# Designing a minibinder against a TNase-like protein

The target is the TNase-like domain-containing protein from Clostridium chromiireducens.

Target sequence: MYEDNNARSAVITNIVDGDTFEADVKLGYGVTVNLRFRIFGINTPEVFGPEKENGIISKEFVVEKFLNRTVTIVNKGLDSFRRNLADVYFDSNGVQASLGELLCTQGLAEHKSYK

Starting binder: DDDDDEDDSEEGRRRREKRNKRRLRAALKASKRLYDQAKRKFNEEGTDSLRKIVRKTERLLRSLRRVKPSGKGARRQLKILYKELARIMSEFAQ

Modelled complex:
């Protein structure tokens, strides 16, 4: 039986805000699709509305560091708004690191509280 | 709407100043947090790259503290400093 770990290589092509991005995902068999993802388990401030300044800071960090970068995406399924949820990993000097954890440790995102 | 810069009334000036105060406050908070994180890591590891990051963040904080939110050009100045903050955060996240 094939065990799919749901991990795929992808290139980030667009940053929508600090926790939402688009990427070209390699699905295997020579197939690549562009999909939009929300980073699982975190919230960044919105890039519009009365508190947008903090959202802009988080977004600009992700643009500066991750736009056009290859990452590993682990699909976590769809949320209640039909958005693709993902854990996102990248290489940090030979060590696999989590984008969601990076954002939280730098104070650019908060861990999401589930009910 | 972000772009009320053409409104020269007292209300327009107050709205612009209020937005720039929020921008400055957010940048100062993020830069102070970055400074504390970078300084702590520099104290632990002592690398030249971390020293450079600490010094860049110190310069950024000095520049932010000189911004006058009511001043002409404050929005443009803050946009430049926001981009510098993103660059330093990216360097630190290595």
């Amino acid at each position: 039986m094939y065990e799919d770990n749901n991990a795929r290589s992808a290139v980030i092509t667009n940053i929508v805000d600090g926790d939402t991005f688009e990427a070209d995902v390699k699905l295997g068999y020579g197939v690549t699709v562009n999909l939009r993802f929300r980073i699982f388990g975190i919230n960044t401030p919105e890039v519009f509305g009365p508190e947008k300044e903090n959202g802009i800071i988080s977004k600009e960090f992700v643009v500066e560091k991750f736009l056009n970068r290859t990452v590993t995406i682990v699909n976590k399924g769809l949320d209640s708004f039909r958005r693709n949820l993902a854990d996102v990993y990248f290489d940090s000097n030979g060590v696999q690191a989590s984008l969601g954890e990076l954002l939280c440790t730098q104070g650019l995102a908060e861990h999401k509280s589930y009910k | 709407d972000d772009d009320d810069d053409e409104d020269d009334s007292e209300e327009g000036r107050r709205r612009r100043e209020k937005r720039n105060k929020r921008r400055l406050r957010a940048a100062l908070k993020a830069s102070k947090r970055l400074y504390d994180q970078a300084k702590r890591k520099f104290n632990e590891e002592g690398t030249d790259s971390l020293r450079k990051i600490v010094r860049k963040t110190e310069r950024l904080l000095r520049s932010l503290r000189r911004v006058k939110p009511s001043g002409k050009g404050a929005r443009r100045q803050l946009k430049i400093l926001y981009k510098e903050l993103a660059r330093i955060m990216s360097e630190f996240a290595q």

Every structure and binding outcome here is a prediction drawn from a modelled interface, not a measurement.

1. Q: Binder K68 lies in a loop and makes no lasting contact with the target. What does K68→D do? A: It is expected to help, so this variant becomes the reference, the best design so far and the basis for the next trial. D68 makes no lasting contact either, so the contacts do not explain the gain.

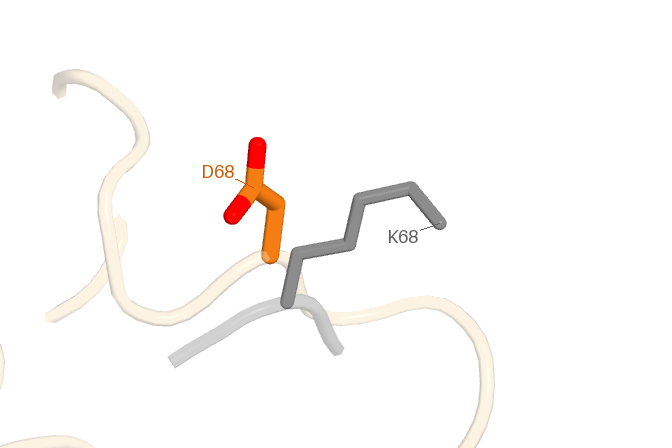
K68→D, with the old side chain gray and the new one orange; target residues, blue in the close-ups, are too distant to draw here. Here and below, any dashes link polar atoms that lie close in one sampled model; some don't hold up in repeat predictions, and the text doesn't count them.

2. Q: M89, on binder helix 3, rests against the target's hydrophobic I57, F61 and L108. How does M89→F fare? A: It is expected to hurt badly, and the reference stays. The binder can no longer be placed reliably on the target. Flexible methionine probably fits this patch in a way that a rigid ring cannot.

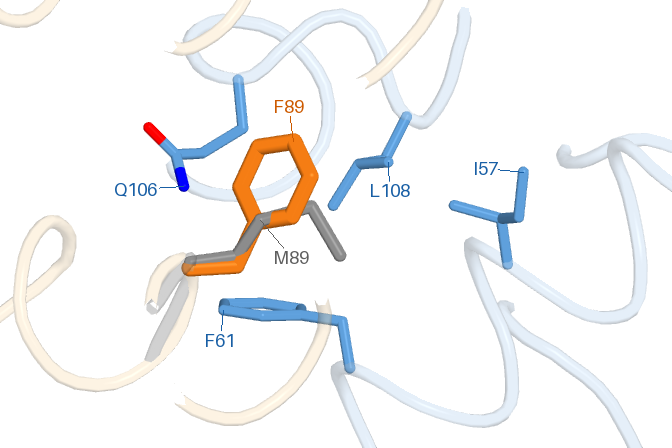
M89→F overlaid on the earlier pose, with target I57, F61, Q106 and L108.

3. Q: R19, on binder helix 1, just grazes target E53. What follows from R19→F? A: This mutation is expected to hurt greatly and is dropped. No dependable bound arrangement emerges. Arginine may offer a useful attraction to the acidic E53 even with little direct contact, which phenylalanine cannot supply.

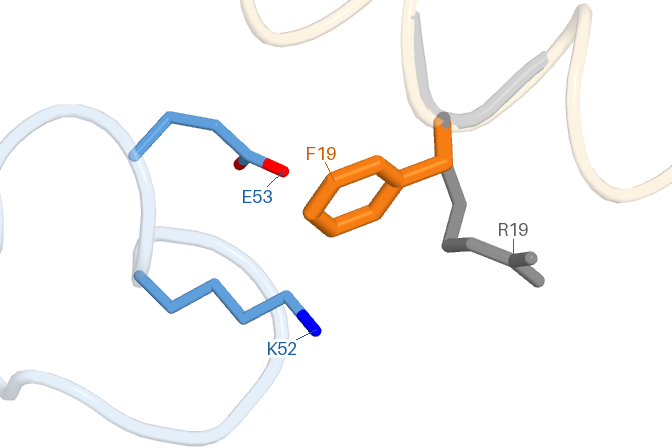
R19→F overlaid on the earlier pose, with target K52 and E53.

4. Q: Binder R22, on helix 1, forms a salt bridge with target E53 but lies near the like charge of target K52. On helix 3, A86 meets target E60 and F92 brushes target Q106. What about R22→Q, A86→F and F92→Y together? A: The set is expected to hurt and is not kept. The binder docks differently, with Q22 grazing target I56, F86 against target E60 and F61, and Y92 brushing target V47. The lost salt bridge or the added bulk at 86 could be responsible.

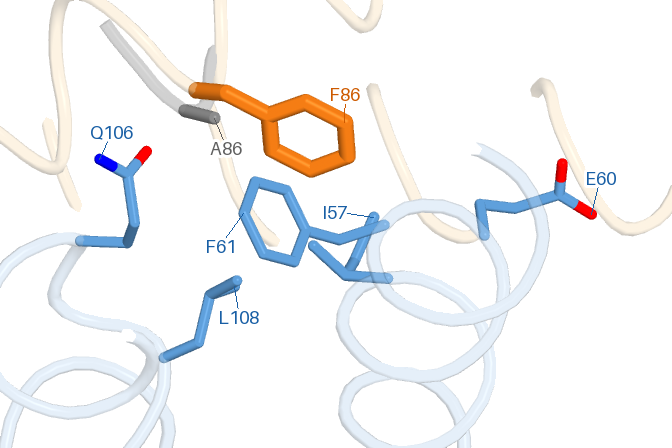
A86→F, with the old binder overlaid on the new pose, beside target I57, E60, F61, Q106 and L108.

5. Q: Binder R22 pairs with target E53, L85 on helix 3 lies against target I57, and A93 in the terminal loop meets target F61, K65 and L102. How do R22→P, L85→P and A93→S fare? A: They are expected to hurt severely, so the reference stands. The model finds no convincing placement. Proline lacks the backbone hydrogen that a helix needs and may distort both helices, while serine adds polarity at a largely hydrophobic site.

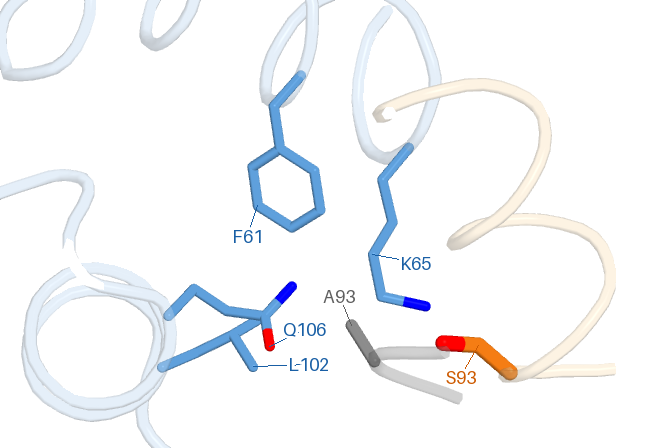
A93→S overlaid on the earlier pose, with target F61, K65, L102 and Q106.

6. Q: Binder R23, on helix 1, lies against target E53, L85 touches target I57, and the terminal Q94 has a backbone hydrogen bond with target S92. What do R23→K, L85→V and Q94→S do? A: Together they are expected to hurt greatly, and none is kept. The bound arrangement becomes uncertain. Each mutation preserves the broad chemistry but shortens the side chain, so reach may matter at one or more of these positions.

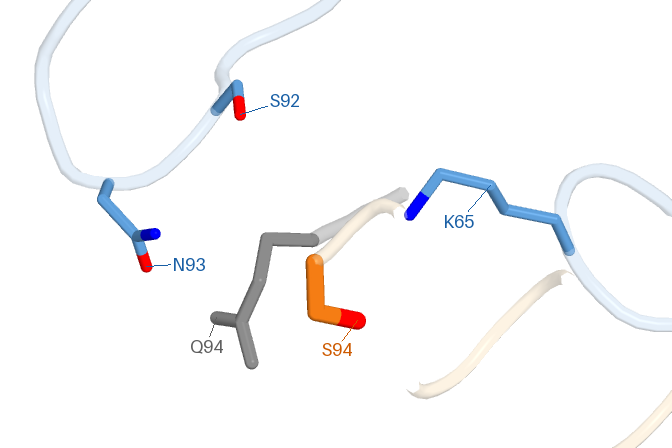
Q94→S, with target K65, S92 and N93.

7. Q: Binder R22 pairs with target E53, R87 on helix 3 rests against target E64, and Q94 hydrogen-bonds with target S92. What comes of R22→Y, R87→E and Q94→Y? A: The reference stays, as the combination is expected to hurt badly. No reliable complex is modelled. Removing arginines beside target glutamates plausibly costs attraction, and E87 may also repel target E64.

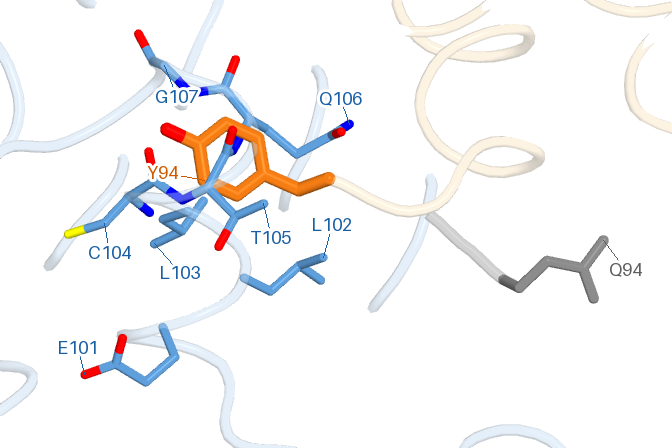
Q94→Y overlaid on the earlier pose, with target residues E101 through G107.

8. Q: On binder helix 1, E11 has no lasting target contact and Q37 hydrogen-bonds to the backbone of target T105. On helix 3, Y82 lies across target I56 and I57. What about E11→A, Q37→M and Y82→R? A: These are expected to help, and all three enter the reference. R82 retains the isoleucine contacts and adds a salt bridge with target E60, M37 rests on target Q106, and A11 remains out of contact. The salt bridge with target E53 passes from binder R22 to R23. Arginine seems suited to position 82, with a hydrocarbon stem for the isoleucines and a charged tip for the glutamate, though its contribution is not isolated.

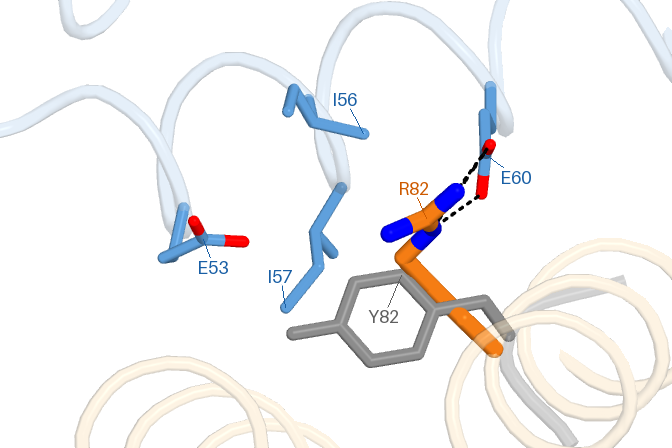
Y82→R, with target E53, I56, I57 and E60.

9. Q: Binder A26, on helix 1, sits against target E53, while R87 meets target E64 and F92 now rests on target Q106. How do A26→L, R87→Y and F92→T fare? A: They are expected to hurt severely and are discarded. The binder has no trustworthy placement. Crowding at 26, lost charge at 87 and lost aromatic packing at 92 are all possible causes.

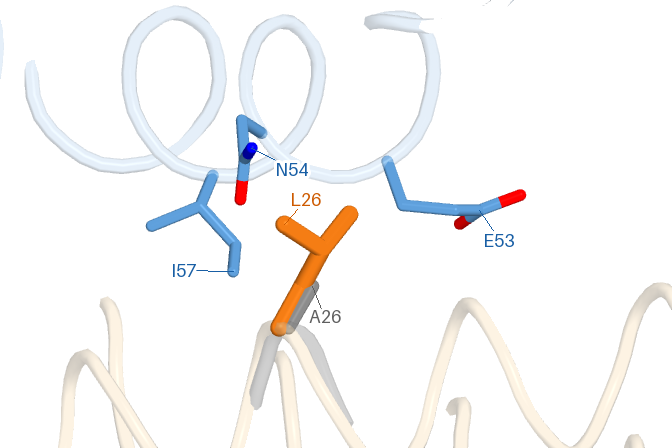
A26→L overlaid on the earlier pose, with target E53, N54 and I57.

10. Q: G73, in a binder loop, has no regular target partner. Does G73→A matter? A: It is expected to make little difference, and the reference keeps glycine. A73 has no partner either. Elsewhere, binder K83 loses its packing and salt bridge with target E60, which suggests that this pairing is dispensable.

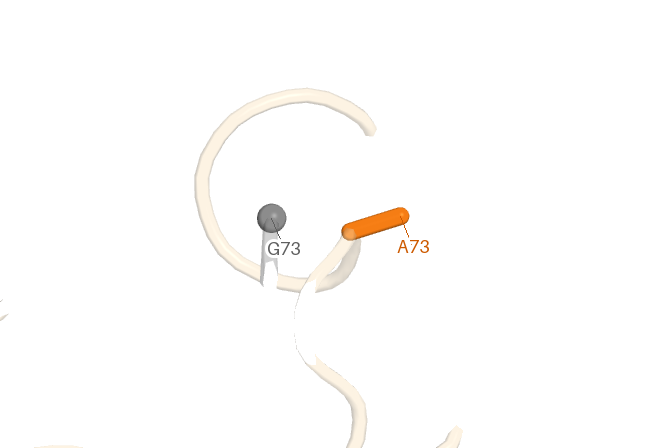
G73→A, with no target residue near enough to draw.

11. Q: Binder M37, L85 and A86 touch target Q106, I57 and E60, respectively. What follows from M37→G, L85→A and A86→E? A: This set is expected to hurt greatly and is left behind. No clear docking emerges. The first two mutations remove packing surface and the third would put a negative charge beside target E60, so any of them might contribute.

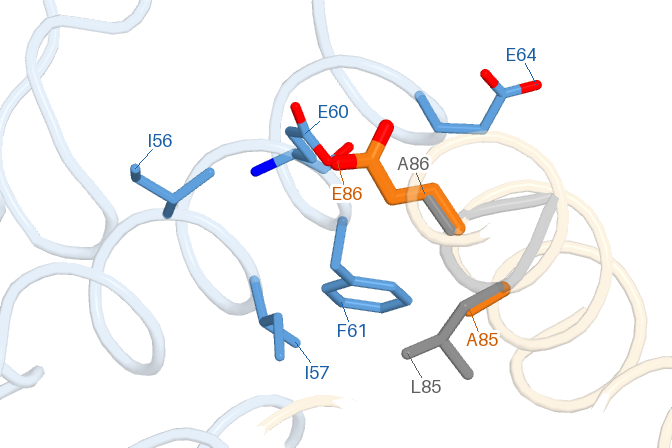
A86→E and L85→A overlaid on the earlier pose, with target I56, I57, E60, F61 and E64.

12. Q: Binder A26 lies against the target's negatively charged E53. What does A26→K do on its own? A: It is expected to hurt badly, so alanine stays. The model cannot place the binder with confidence. Opposite charges need room to pair, and this result, like the trial containing A26→L, fits a site with space for only a small side chain.

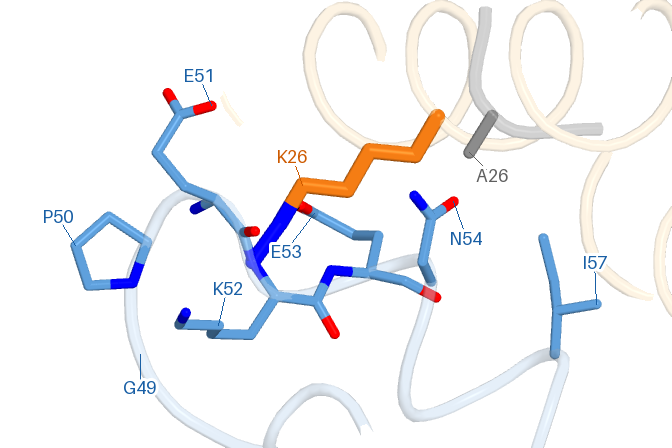
A26→K, with target G49 through N54 and I57.

13. Q: D1, in the binder's opening loop, forms a salt bridge with target K52. Binder A30, on helix 1, touches target I57, and A86 touches target E60. What about D1→G, A30→G and A86→I? A: The net effect is expected to be about neutral, leaving the reference unchanged. Neither glycine holds a target contact, whereas I86 spreads over target I57, E60, F61 and E64. Binder K83 and R87 lose their contacts with target E60 and E64, respectively. The new packing may offset these losses.

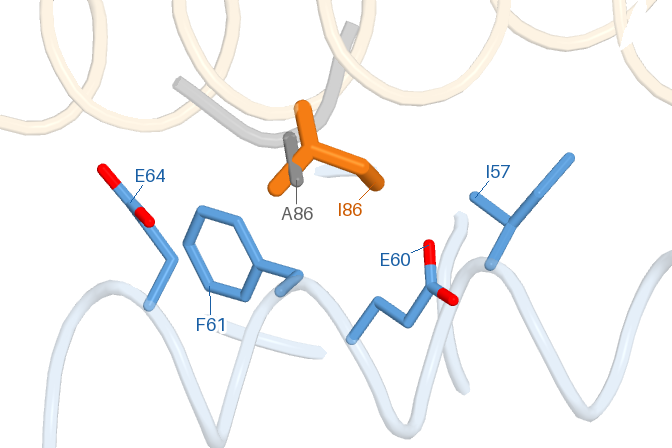
A86→I, with target I57, E60, F61 and E64.

14. Q: Along binder helix 3, A86, R87 and F92 meet target E60, E64 and Q106, respectively. How do A86→R, R87→K and F92→T fare? A: None is carried forward, because together they are expected to hurt severely. No dependable complex results. A long, charged residue at 86 may fit poorly beside target I57 and F61, but the mutations at 87 and 92 could matter as much.

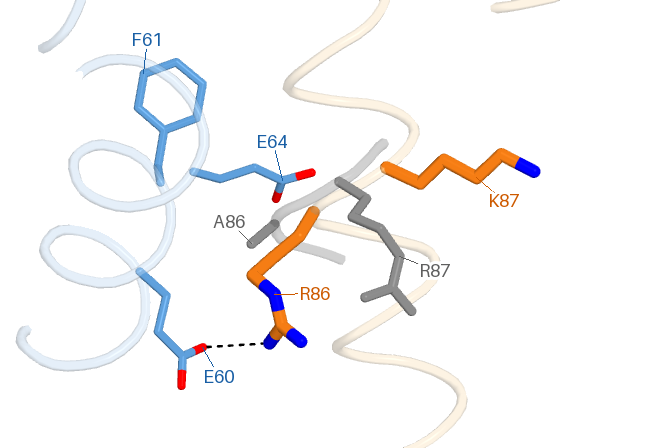
A86→R and R87→K, with target E60, F61 and E64.

15. Q: Binder A27, on helix 1, grazes target I57, M37 rests on target Q106, and A93 meets target F61, K65 and L102. What do A27→I, M37→Q and A93→V do? A: They are expected to help, and this variant becomes the reference. I27 still only grazes target I57, and Q37 restores the hydrogen bond to the backbone of target T105. V93 keeps alanine's contacts, reaches target Q106 and gains a backbone hydrogen bond with target K65. Binder S90 gains such a bond with K65 too, while binder L85 leaves target I57. Valine may fill its site more fully, although the gain belongs to the set.

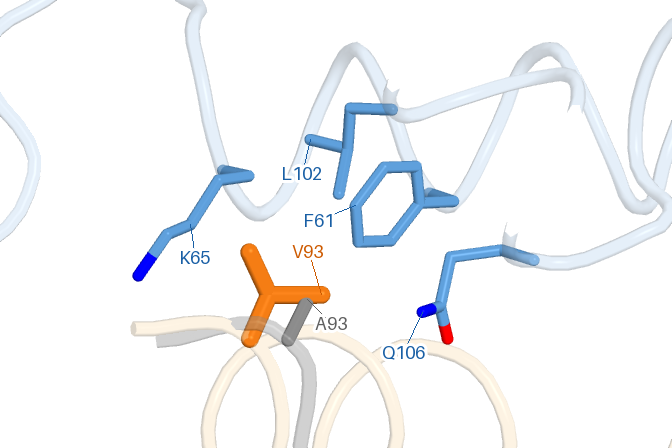
A93→V, with target F61, K65, L102 and Q106.

16. Q: D48, on binder helix 2, makes no lasting target contact. What comes of D48→E? A: Little change is expected, and the reference stands. E48 keeps the same charge and likewise does not engage the target, which probably explains the result.

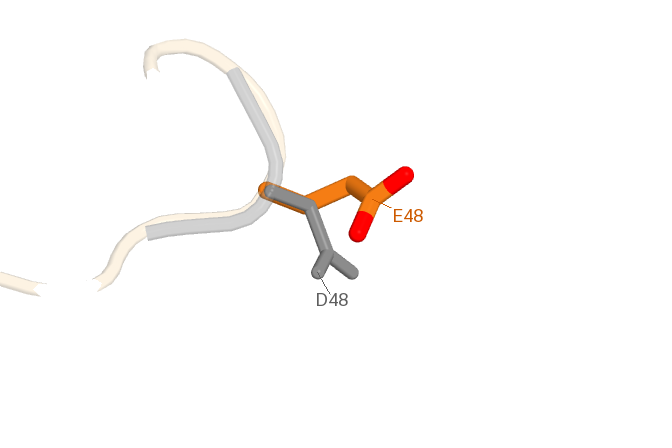
D48→E, with no target residue near enough to draw.

17. Q: D48 and R65, on binder helix 2, lack regular target partners, while K83 on helix 3 lies against target E60 and forms a salt bridge with it. What about D48→E, R65→K and K83→R? A: They are expected neither to help nor to hurt appreciably, and are not adopted. E48 and K65 of the binder stay out of contact. R83 keeps the salt bridge without the packing, so either positive residue appears to serve.

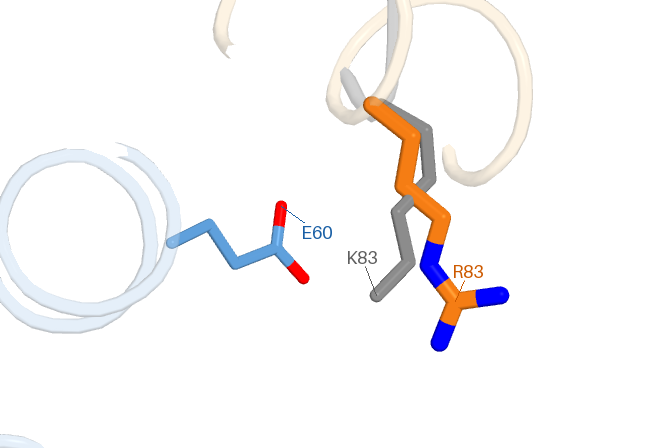
K83→R, with target E60.

18. Q: Binder I27 brushes target I57, R82 spans target I56 and I57 and pairs with target E60, and R87 rests on target E64. How do I27→Y, R82→Y and R87→H fare? A: They are expected to hurt greatly, and the reference holds. No reliable placement is found. Earlier designs dock with Y82, so losing its salt bridge may not be the whole explanation; bulk at 27 or reduced charge at 87 could contribute.

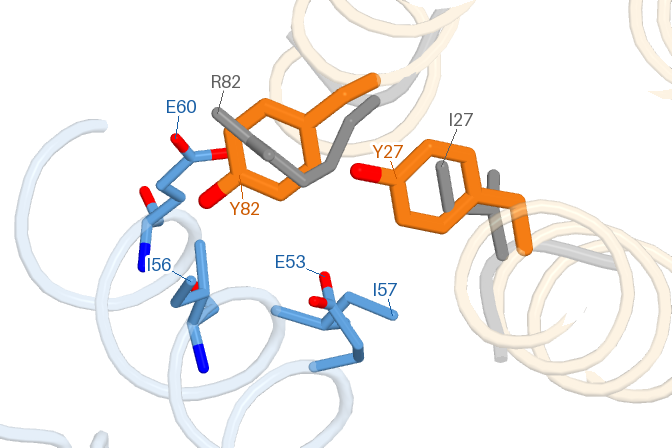
R82→Y and I27→Y overlaid on the earlier pose, with target E53, I56, I57 and E60.

The best design is the one from trial 15. It carries E11→A, A27→I, K68→D, Y82→R and A93→V, has a confidently modelled interface, and is predicted to bind far better than the start.

Final binder: DDDDDEDDSEAGRRRREKRNKRRLRAILKASKRLYDQAKRKFNEEGTDSLRKIVRKTERLLRSLRRVDPSGKGARRQLKILRKELARIMSEFVQ

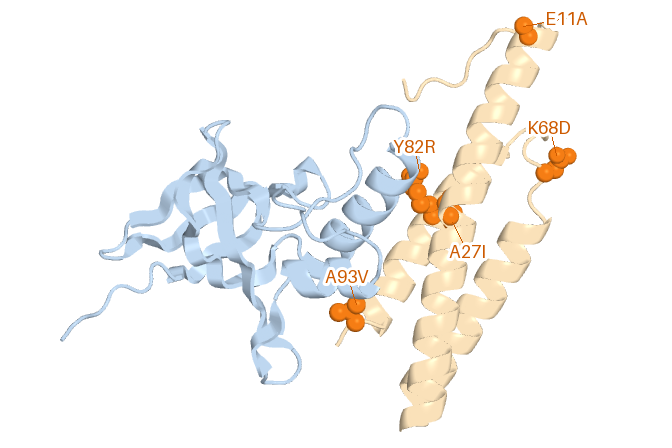
The final complex, with the target pale blue, the binder pale orange and side chains that differ from the start as orange spheres.

The predictions favor a binder that covers the target's hydrophobic I57, F61, L102 and L108 and sets positive side chains beside its E53, E60 and E64. On binder helix 1, R23 pairs with target E53, small alanines at 26 and 30 lie against target E53 and I57, and R33 and Q37 hydrogen-bond to the target backbone from T105 to G107.

On binder helix 3, the favored pattern is arginine at 82 and lysine or arginine at 83 for target E60, with R87 beside target E64. Flexible M89 covers target F61 and L108, S90 meets target E64 and K65, and F92 rests on target Q106. Just beyond, a compact hydrophobic residue such as V93 suits the site around target F61 and L102. Binder position 86 appears to accept alanine or isoleucine.

The clearest things to avoid in the binder, each tested alone, are phenylalanine at 19 or 89 and lysine at 26. With less certainty, since the evidence comes from combined mutations, the predictions also disfavor prolines in the contacting helices, charged residues at 86, shorter side chains at 85 and replacement of R22 or R87.